The target was a bacterial transcriptional regulator of the XRE family, or possibly one domain of it: MIIGYSEDDIPFQSRITYPMIRWIRLSKNLTQEQFGQACRIDQSVLTRIETGEIDLSLNYESRILKGCKRLNISDHTIQSIKELVQQTGE

The starting binder was an antibody Fv: VH: QVQLVQSGAEVKKPGASVKVSCKASGYSLTHQKVNWMRQAPGQGLEWMGWILPFNGLITYADKFQGRVTFTLDTSISTAYMELSRLRSDDTAVYYCARGDPSTSYGFLVYWGQGTLVTVSS VL: DVVMTQSPLSLPVTLGQPASISCRSSQSLLEGDFSNNLHWYLQKPGQSPQLLIYLVSNRASGVPDRFSGSGSGTDFTLKISRVEAEDVGVYYCMQDLYSPYTFGQGTKLEIK

Predicted starting complex, target first:
């Protein structure tokens, strides 16, 4: 089961876009390596996701959301970052 | 809402080059990859690669490596695909396409109208 | 390259009858434990392709509920419960898990 989703009811809009990841990570003053450990994503892969080189798939989005939960990064914080990123770039 | 408008049809000789433009309106070209596909007459779709406007990263499909170049002019929200050393089997409709800005999933939501490139002697 | 194989390639259907299109990939399209990176596009006559189904079974905005998708791993199916005249066109499955991204050959749906 994907966090907050059923397999047949995946929302069109993602909760996270790749420009958000750096800001989510920095909300807890974490390095890519530290954030990757919380998300169970290898640091080199996380770097490439942050740049958009590797797609932020549903699989990686789910891992990052689980990492956010482990780090006590609230849904409110994530939504606030999403709104800020959308205001500045889309 | 979001529109991708491509340049008009072109007729080229073998050995020439063609440059197709893809102008975005309704949102900027920031973080969604611009994908390029082509479709030969009566045939299916073939992916050529993408360019990411955010940082200029490019992936070319191996088949086109060395002949295709993707570029951007972000000041006018326009992506370009240039194909060189044209052959008659490059005759196709060329499409640009993008995902939706609200998602990071790579499936292609917005498509340009297509640009017919005809290569004939 | 991941080969996407559609069946049938030509699909004449009587108005109001169901239609079914098969898509098989040469490699599993499941990413991790969660998602299959398989999408369906419809290219109506004289038009650009349009997204129909994303991630196997999720209808894009404005797509009628008579369209449904299913499958996992390497075998996927698009179904139309009751074909209407506006459903005419070429249907493509597409994978974007592996580079290069690849499309099926297309299935041309026609009203007979």
């Amino acid at each position: 089961m994907i966090i907050g989703y059923s397999e047949d009811d995946i929302p069109f809009q993602s909760r996270i876009t790749y420009p958000m990841i750096r800001w989510i990570r920095l909300s807890k003053n974490l390095t890519q390596e530290q954030f990757g450990q919380a998300c169970r994503i290898d640091q080199s892969v996380l770097t490439r996701i942050e740049t958009g080189e590797i797609d932020l798939s549903l699989n990686y989005e789910s891992r990052i959301l689980k990492g956010c939960k482990r780090l006590n990064i609230s849904d409110h914080t994530i939504q606030s970052i999403k709104e800020l990123v959308q205001q500045t770039g889309e | 809402q979001v529109q991708l408008v491509q340049s008009g049809a072109e007729v080229k000789k073998p050995g020439a080059s063609v440059k197709v433009s893809c102008k975005a309106s309704g949102y900027s070209l920031t973080h969604q990859k611009v994908n390029w596909m082509r479709q030969a007459p009566g045939q299916g779709l073939e992916w050529m690669g993408w360019i990411l406007p955010f940082n200029g990263l490019i992936t070319y499909a191996d088949k086109f490596q060395g002949r295709v170049t993707f570029t951007l002019d972000t000041s006018i929200s326009t992506a370009y695909m240039e194909l060189s050393r044209l052959r008659s089997d490059d005759t196709a409709v060329y499409y640009c396409a993008r995902g939706d800005p609200s998602t990071s999933y790579g499936f292609l939501v917005y498509w340009g109208q297509g640009t017919l490139v005809t290569v004939s002697s | 390259d991941v080969v996407m194989t559609q069946s049938p390639l030509s699909l004449p259907v009587t108005l109001g009858q169901p239609a079914s299109i098969s898509c098989r990939s040469s490699q599993s399209l499941l990413e991790g434990d969660f998602s299959n990176n398989l999408h369906w596009y419809l290219q109506k006559p004289g038009q650009s392709p349009q997204l129909l189904i994303y991630l196997v079974s999720n209808r894009a905005s404005g797509v009628p509920d008579r369209f449904s998708g299913s499958g996992s791993g390497t075998d996927f199916t698009l179904k139309i419960s009751r074909v209407e005249a506006e459903d005419v066109g070429v249907y493509y499955c597409m994978q974007d898990l592996y580079s290069p991204y690849t499309f099926g050959q297309g299935t041309k749906l026609e009203i007979k």

The site took in a target loop around Phe12, the helical residues Tyr18 and Pro19, a stretch from Thr51 to Ser62 that included the acidic Asp55, and the end of the chain from Lys82 to Glu90. Binder residues are marked HC (heavy chain) or LC (light chain) and numbered sequentially along each chain; unmarked residues belong to the target. All structures and binding outcomes came from computation, and none was measured. Each mutant was built on the best design so far, the incumbent, and compared with it.

## Mutant 1: HC 30

The first mutation was HC threonine 30 to isoleucine, in CDR-H1, where the threonine had hydrogen-bonded to the backbone of Gly89. With this change, recognition of the target was predicted to improve greatly, and the mutant became the incumbent.

The isoleucine made no lasting contact, and the backbone of HC His31 lost a hydrogen bond to Tyr18. The contacts did not explain the gain.

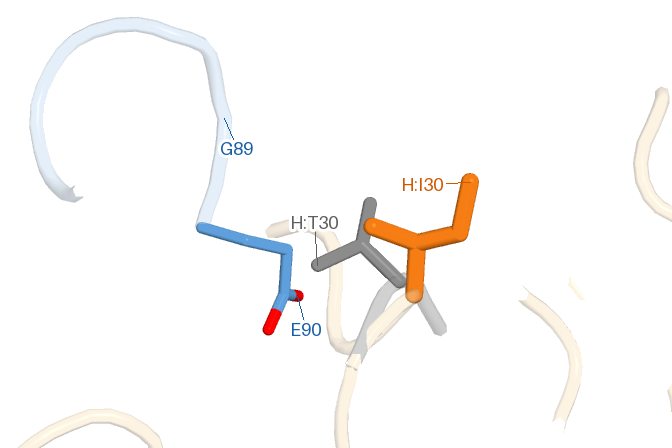
HC threonine 30 (gray) to isoleucine (orange), with the target's Gly89 and Glu90 in blue. The close-ups each come from a single predicted structure, whose polar contacts are dashed; the text counts only contacts that most of the models share.

## Mutant 2: HC 103 and 109, LC 54

In CDR-H3, HC threonine 103 went to valine and HC valine 109 to glycine; in the framework, LC tyrosine 54 went to leucine. The threonine had hydrogen-bonded to the Phe12 backbone, and HC Val109 had lain against Phe12. The tyrosine had touched Pro11 and Phe12 and bonded to the backbones of Ile10 and Phe12. Against the incumbent, predicted binding was judged far worse.

The new valine and leucine touched Phe12 without hydrogen bonds, while the glycine lost contact. The binder shifted, and HC Tyr105 lost its bond to Glu61. Removing two hydroxyls and some nonpolar bulk probably loosened the fit around Phe12, though no single mutation could be blamed.

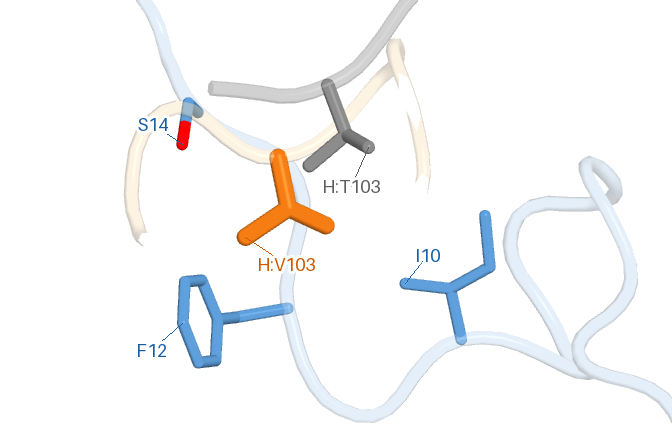
HC threonine 103 to valine, with target Ile10, Phe12 and Ser14.

## Mutant 3: HC 31 and 54

HC histidine 31 to tyrosine, in CDR-H1, was paired with HC phenylalanine 54 to aspartate, in CDR-H2. Both old rings had rested on Tyr18, and the histidine had also hydrogen-bonded to it and touched Pro19. Introducing the pair raised the computed affinity, and both were carried forward.

HC Tyr31 spanned Tyr18, Pro19 and Gly89, HC Asp54 touched and hydrogen-bonded to Tyr18, and HC Leu52 gained contact with the same residue. A tyrosine offers both an aromatic face and a hydroxyl, and the two mutations together may have matched Tyr18 better on both counts.

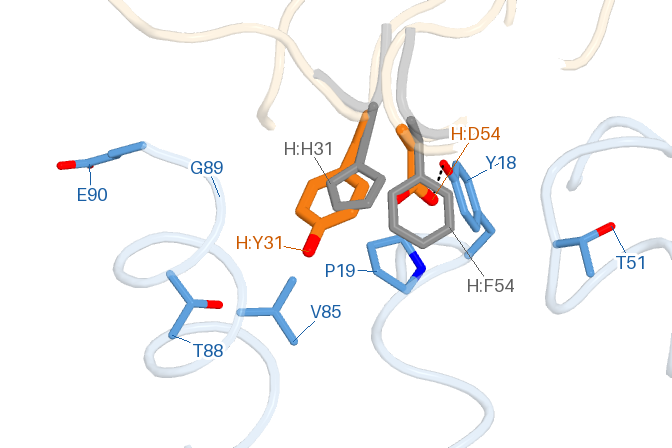
HC histidine 31 to tyrosine and HC phenylalanine 54 to aspartate, with target Tyr18, Pro19, Val85 and Gly89.

## Mutant 4: HC 103, LC 100 and 101

HC threonine 103 to serine accompanied two CDR-L3 mutations, LC proline 100 to arginine and LC tyrosine 101 to arginine. The threonine had hydrogen-bonded to the Phe12 backbone and the tyrosine to Asp55; the proline had no regular partner. Binding was expected to increase, and this mutant took over as incumbent.

HC Ser103 kept the backbone bond, LC Arg100 found no partner, and LC Arg101 formed a salt bridge with Asp55. Elsewhere, LC Ser99 bonded to the Asp55 backbone, the HC Ser102 backbone bonded to Lys82, and HC Tyr31 reached Val85. Charge pairing at Asp55 was a plausible contributor, but it was not tested alone.

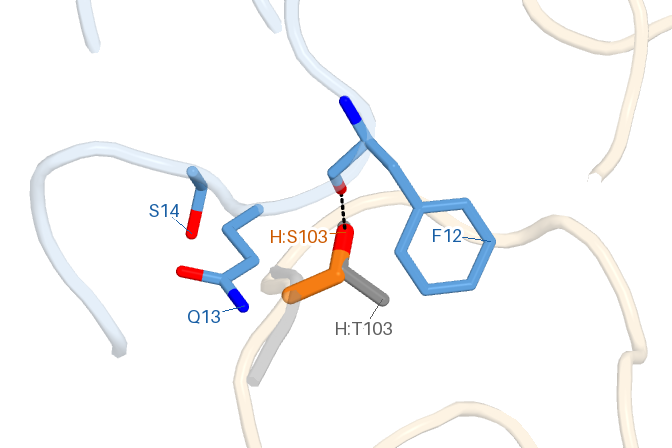
HC threonine 103 to serine, with target Phe12, Gln13 and Ser14.

## Mutant 5: LC 33

LC aspartate 33, a CDR-L1 residue that had only grazed Ile2 and Asn59, was changed to isoleucine. The target was predicted to find this an essentially unchanged partner, and the incumbent stayed.

The isoleucine made no persistent contact, suggesting that the position was too peripheral for its charge to matter.

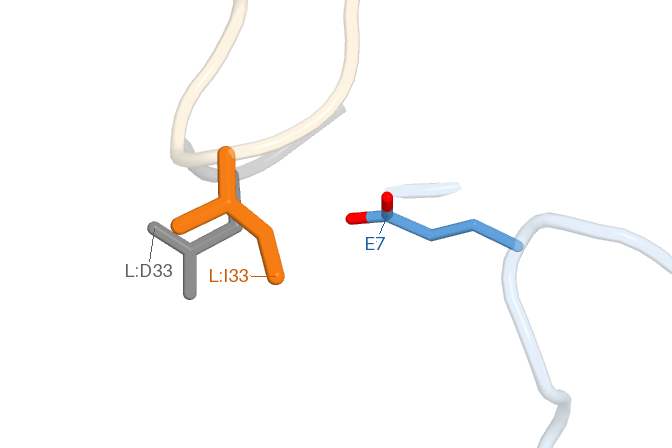
LC aspartate 33 to isoleucine, with target Glu7.

## Mutant 6: HC 31 and 105

HC tyrosine 31 went to isoleucine and HC tyrosine 105, in CDR-H3, to asparagine. The first had covered Tyr18, Pro19, Val85 and Gly89. The second had lain among Ser14, Ser57, Leu58 and Glu61, hydrogen-bonding to the last. After these mutations, the modelled binder held the target far more loosely.

HC Ile31 touched only Thr17 and Tyr18, HC Asn105 made merely glancing contacts, and the binder moved on the site. The smaller side chains probably could not bridge separate target segments as the rings had done.

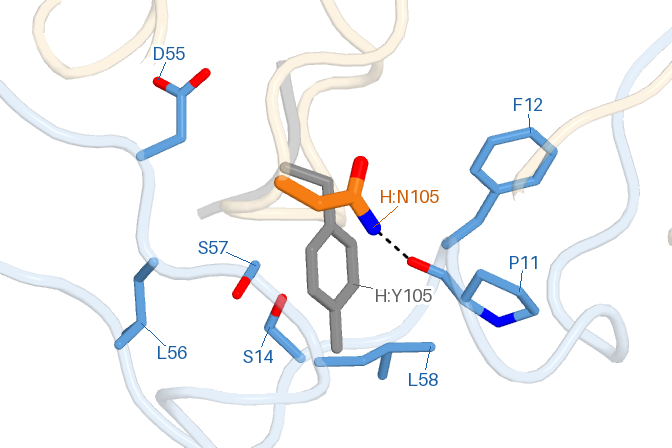
HC tyrosine 105 to asparagine, with target Phe12, Ser14 and Asp55 through Leu58.

## Mutant 7: HC 52, 54 and 103

The mutations were HC leucine 52 to asparagine, HC aspartate 54 to tyrosine and HC serine 103 to threonine. The leucine, in CDR-H2, had contacted Tyr18 and Gly52; the aspartate had bonded to Tyr18 and the serine to the Phe12 backbone. With all three made, recognition was predicted to deteriorate, and none was kept.

HC Asn52 now hydrogen-bonded to Tyr18, HC Tyr54 simply leaned on it, and HC Thr103 preserved the backbone bond. The polar and packing roles around Tyr18 had traded places, and perhaps they were not interchangeable.

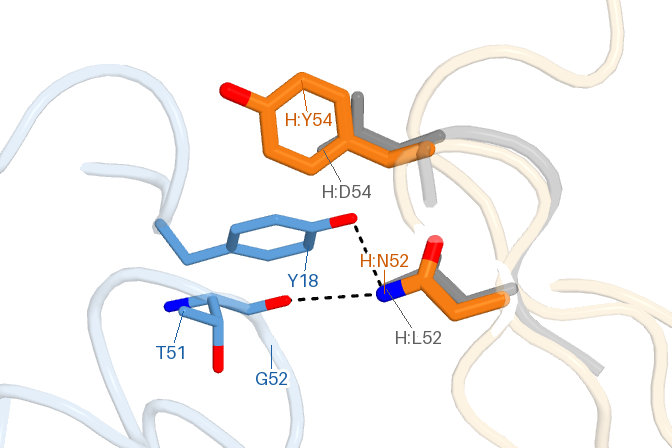
HC leucine 52 to asparagine and HC aspartate 54 to tyrosine, with target Tyr18, Thr51 and Gly52.

## Mutant 8: HC 30 and 103, LC 99

This mutant combined HC isoleucine 30 to threonine, HC serine 103 to lysine and, in CDR-L3, LC serine 99 to histidine. The isoleucine had brushed Tyr18 and Gly89, and the serines had bonded to the backbones of Phe12 and Asp55, respectively. Computed binding was judged much worse than the incumbent's.

HC Thr30 remained marginal, but both backbone bonds disappeared: HC Lys103 lay against Phe12, and LC His99 skimmed Arg48 and Glu53. The binder shifted, breaking the main-chain pairing of HC Ser102 with Ser14. Larger side chains may have prevented close approach to the target backbone.

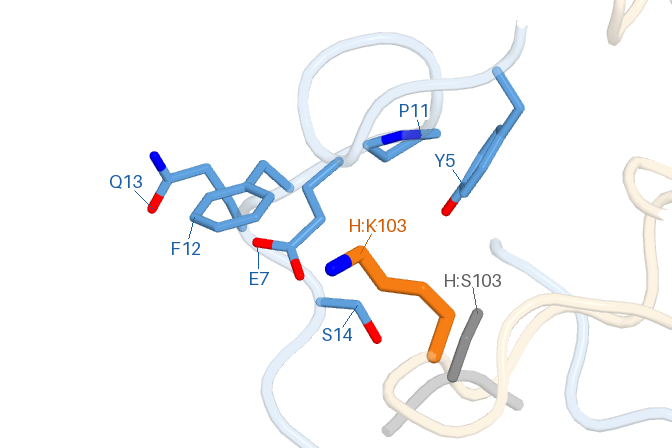
HC serine 103 to lysine, with target Pro11, Phe12, Gln13 and Ser14.

## Mutant 9: HC 52 and 103, LC 99

HC leucine 52 went to histidine, HC serine 103 to threonine and LC serine 99 to tyrosine. The leucine had sat against Tyr18 and Gly52, while the serines had held the Phe12 and Asp55 backbones. Introducing these mutations sharply lowered the predicted affinity.

HC His52 kept both contacts and added a hydrogen bond to Tyr18, and HC Thr103 retained its bond. LC Tyr99, however, scarcely reached Glu53, Ile54 and Asp55. The lost Asp55 backbone bond, a polar ring in place of leucine, or both could have been responsible.

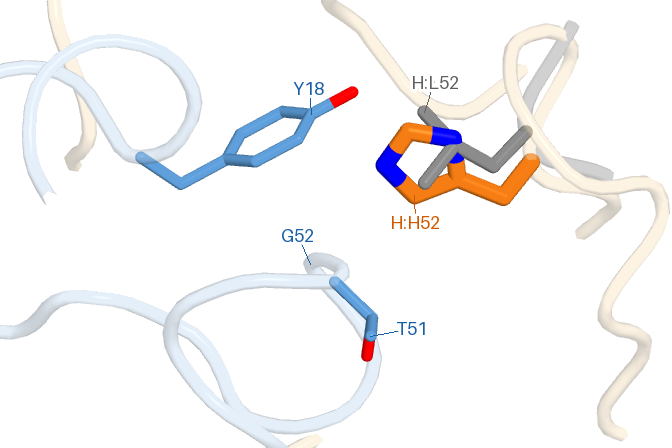
HC leucine 52 to histidine, with target Tyr18, Thr51 and Gly52.

## Mutant 10: LC 96

LC aspartate 96 to tyrosine replaced a CDR-L3 carboxylate that had sat near the equally negative Asp55. Binding was expected to stay about level with the incumbent, which remained in place.

The tyrosine settled against Asp55, and hydrogen bonds appeared elsewhere, but HC Tyr105 lost contact with Ser57. Either the repulsion had been mild or the rearrangement offset its relief.

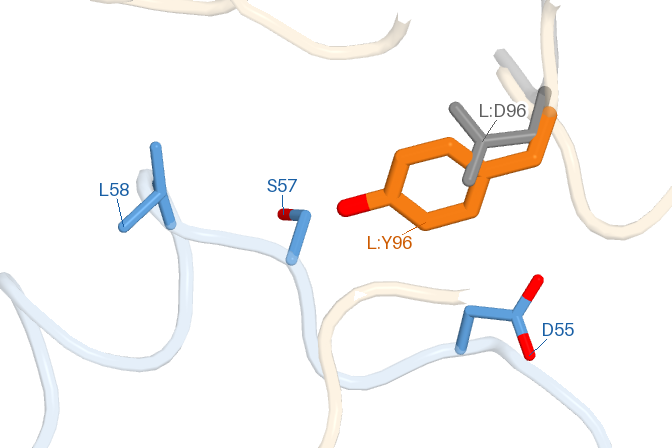
LC aspartate 96 to tyrosine, with target Asp55, Ser57 and Leu58.

## Mutant 11: HC 30 and 103, LC 34

HC isoleucine 30 to threonine and HC serine 103 to threonine were joined by LC phenylalanine 34 to isoleucine, in CDR-L1. HC Ile30 had grazed Tyr18 and Gly89, the serine had bonded to the Phe12 backbone, and the phenylalanine had covered Leu58, Asn59 and Ser62. So engineered, the binder was modelled as a roughly equivalent partner and was not adopted.

Both threonines reproduced their predecessors' contacts. LC Ile34 lost Leu58, but LC Ser35 picked it up, possibly in compensation. Undoing the first mutation carried no evident cost here, so its benefit may have depended on context.

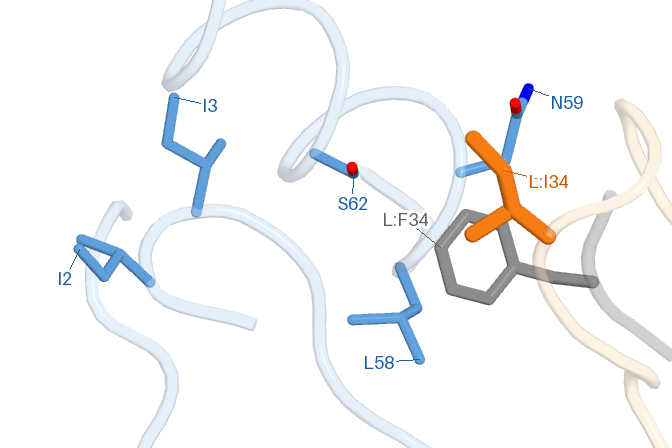
LC phenylalanine 34 to isoleucine, with target Leu58, Asn59 and Ser62.

## Mutant 12: HC 54, LC 54

HC aspartate 54 went to glycine and LC tyrosine 54 to methionine. The aspartate had touched and hydrogen-bonded to Tyr18; the tyrosine had touched Phe12 and bonded to its backbone. Afterwards, the binder was predicted to bind much more loosely.

The glycine lost contact, and the methionine lay against Ile10 and Phe12 without a hydrogen bond. HC Val109 also parted from Phe12. Weakening the hold on both aromatic residues at once was the likely cause, with each mutation's share unknown.

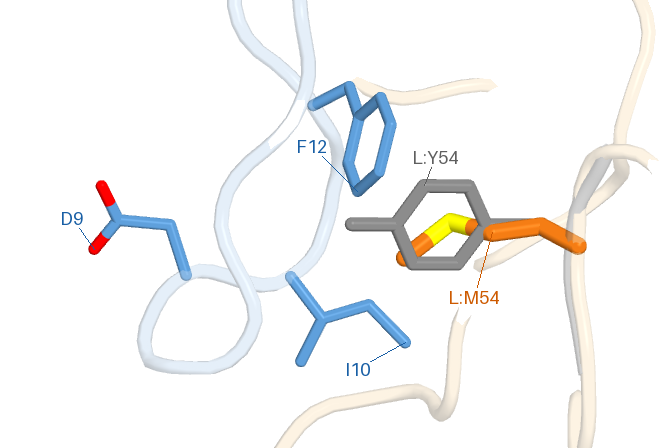
LC tyrosine 54 to methionine, with target Asp9, Ile10 and Phe12 and the old binder superimposed on the new pose.

## Mutant 13: LC 58

LC asparagine 58 to glutamine lengthened a CDR-L2 side chain that had only brushed Ile10. Recognition was predicted to continue essentially unaltered, and the incumbent was retained.

The glutamine found no stable partner, and HC Tyr31 slipped off Val85. Neither lost contact appeared to matter much.

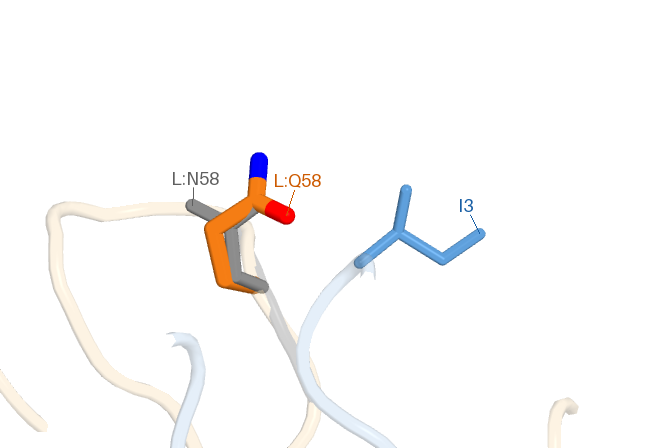
LC asparagine 58 to glutamine, with target Ile3 and the old binder overlaid on the new pose.

## Mutant 14: HC 52, LC 34

HC leucine 52 to asparagine was combined with LC phenylalanine 34 to isoleucine. The leucine had contacted Tyr18 and Gly52, and the phenylalanine Leu58, Asn59 and Ser62. Set against the incumbent, modelled binding was judged far worse.

HC Asn52 hydrogen-bonded to Tyr18 and the Thr51 backbone, but HC Tyr31 no longer rested on Tyr18. LC Ile34 exchanged Leu58 for Ile2, and LC Asn36 also lost Leu58. Because mutant 11 had tolerated this isoleucine, suspicion fell more on the loss of the leucine's nonpolar surface, although the mutations may have acted jointly.

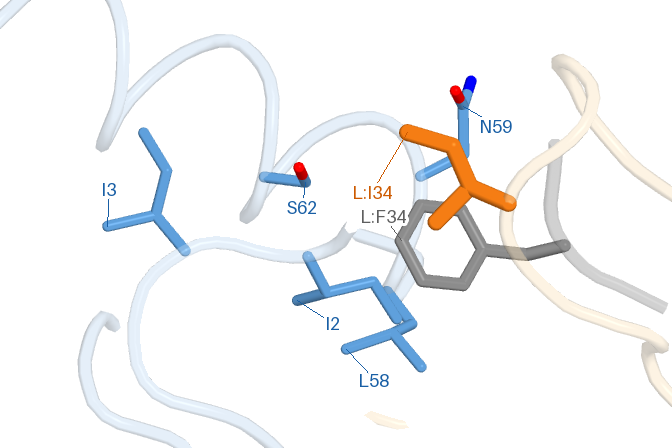
LC phenylalanine 34 to isoleucine, with target Ile2, Leu58, Asn59 and Ser62.

## Mutant 15: HC 31, LC 34

HC tyrosine 31 went to histidine and LC phenylalanine 34 to glycine. The tyrosine had spanned Tyr18, Pro19, Val85 and Gly89, and the phenylalanine Leu58, Asn59 and Ser62. Introducing both greatly lowered the computed affinity.

The histidine fell short of Val85, and the glycine kept only a faint contact with Asn59. The binder repositioned, losing hydrogen bonds to Ser57, Lys82 and the Leu56 backbone. Reduced packing in two separate loops probably left it less well braced.

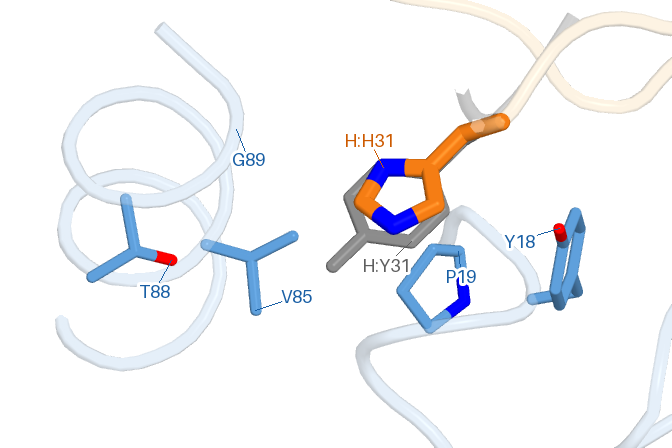
HC tyrosine 31 to histidine, with target Tyr18, Pro19, Val85 and Gly89.

## Mutant 16: LC 31

LC glutamate 31 to aspartate shortened a CDR-L1 residue that had hydrogen-bonded to Ser57 and touched Asn59. Binding was expected to remain about level, and the mutation was not carried forward.

The aspartate kept both contacts and added a hydrogen bond to Asn59. A carboxylate of either length seemed to serve these polar neighbors.

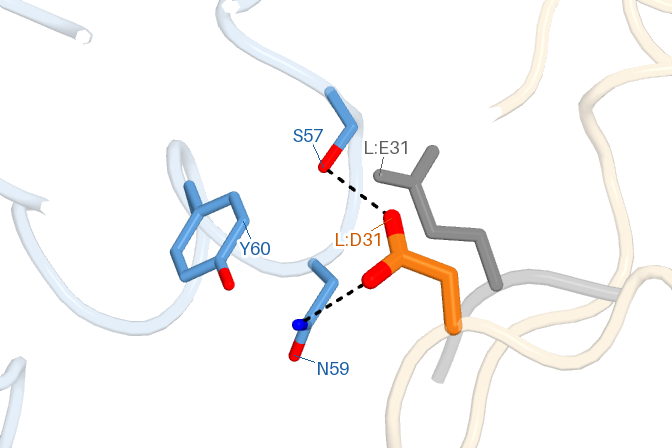
LC glutamate 31 to aspartate, with target Ser57, Asn59 and Tyr60.

## Mutant 17: HC 50 and 107

HC tryptophan 50, in CDR-H2, went to glutamine, and HC phenylalanine 107, in CDR-H3, to tyrosine. The tryptophan had skimmed Gly52 and Glu53, while the phenylalanine had pressed against Phe12. The target was predicted to find this mutant a far looser partner.

HC Gln50 hardly reached Glu53, and HC Tyr107 only grazed Phe12. The binder shifted, and HC Asp100 lost Phe12 too. The added hydroxyl may have suited a nonpolar setting poorly, or the tryptophan may have supported the binder's own loops.

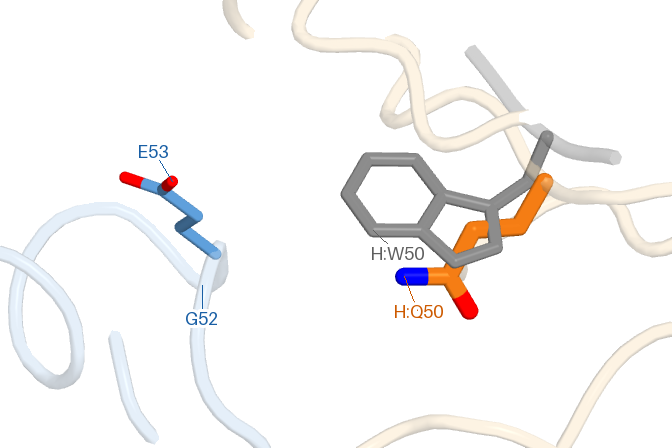
HC tryptophan 50 to glutamine, with target Gly52 and Glu53.

## The resulting design

The best design was mutant 4, with predicted binding far better than at the start. It carried HC Ile30, HC Tyr31, HC Asp54, HC Ser103, LC Arg100 and LC Arg101.

Its sequence was: VH: QVQLVQSGAEVKKPGASVKVSCKASGYSLIYQKVNWMRQAPGQGLEWMGWILPDNGLITYADKFQGRVTFTLDTSISTAYMELSRLRSDDTAVYYCARGDPSSSYGFLVYWGQGTLVTVSS VL: DVVMTQSPLSLPVTLGQPASISCRSSQSLLEGDFSNNLHWYLQKPGQSPQLLIYLVSNRASGVPDRFSGSGSGTDFTLKISRVEAEDVGVYYCMQDLYSRRTFGQGTKLEIK

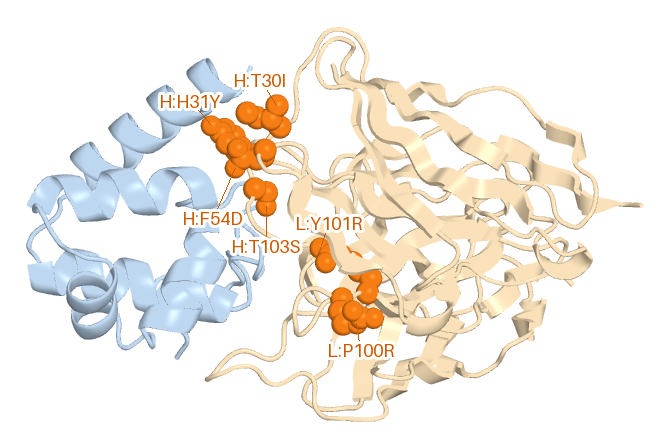
The final complex, with the target pale blue, the binder pale orange and the side chains that differed from the start as orange spheres.

The predictions favored a binder that enclosed Phe12 and Tyr18, although most of the evidence came from combined mutations. Around Phe12, they favored packing from HC Phe107, HC Val109 and LC Tyr54, with backbone hydrogen bonds from that tyrosine and from serine or threonine at HC 103. Around Tyr18, they favored a broad ring at HC 31, nonpolar leucine at HC 52 and hydrogen-bonding aspartate at HC 54.

In the favored arrangement, Asp55 met positive charges from HC Lys33 and LC Arg101, while the small LC Ser99 held its backbone. HC Tyr105 bridged Ser14 and the region from Ser57 to Glu61, and a sizeable hydrophobic residue at LC 34 lay against Asn59 and Ser62. Isoleucine at HC 30 helped initially for no visible reason, whereas LC 31, 33, 58 and 96 each tolerated the one substitution tried.

The predictions disfavored combinations that cut interface rings down to small residues, put bulky groups in place of backbone-binding serines, made HC 52 polar, or replaced HC Trp50 and HC Phe107 together. An extra hydrogen bond alone was no assurance of better predicted binding.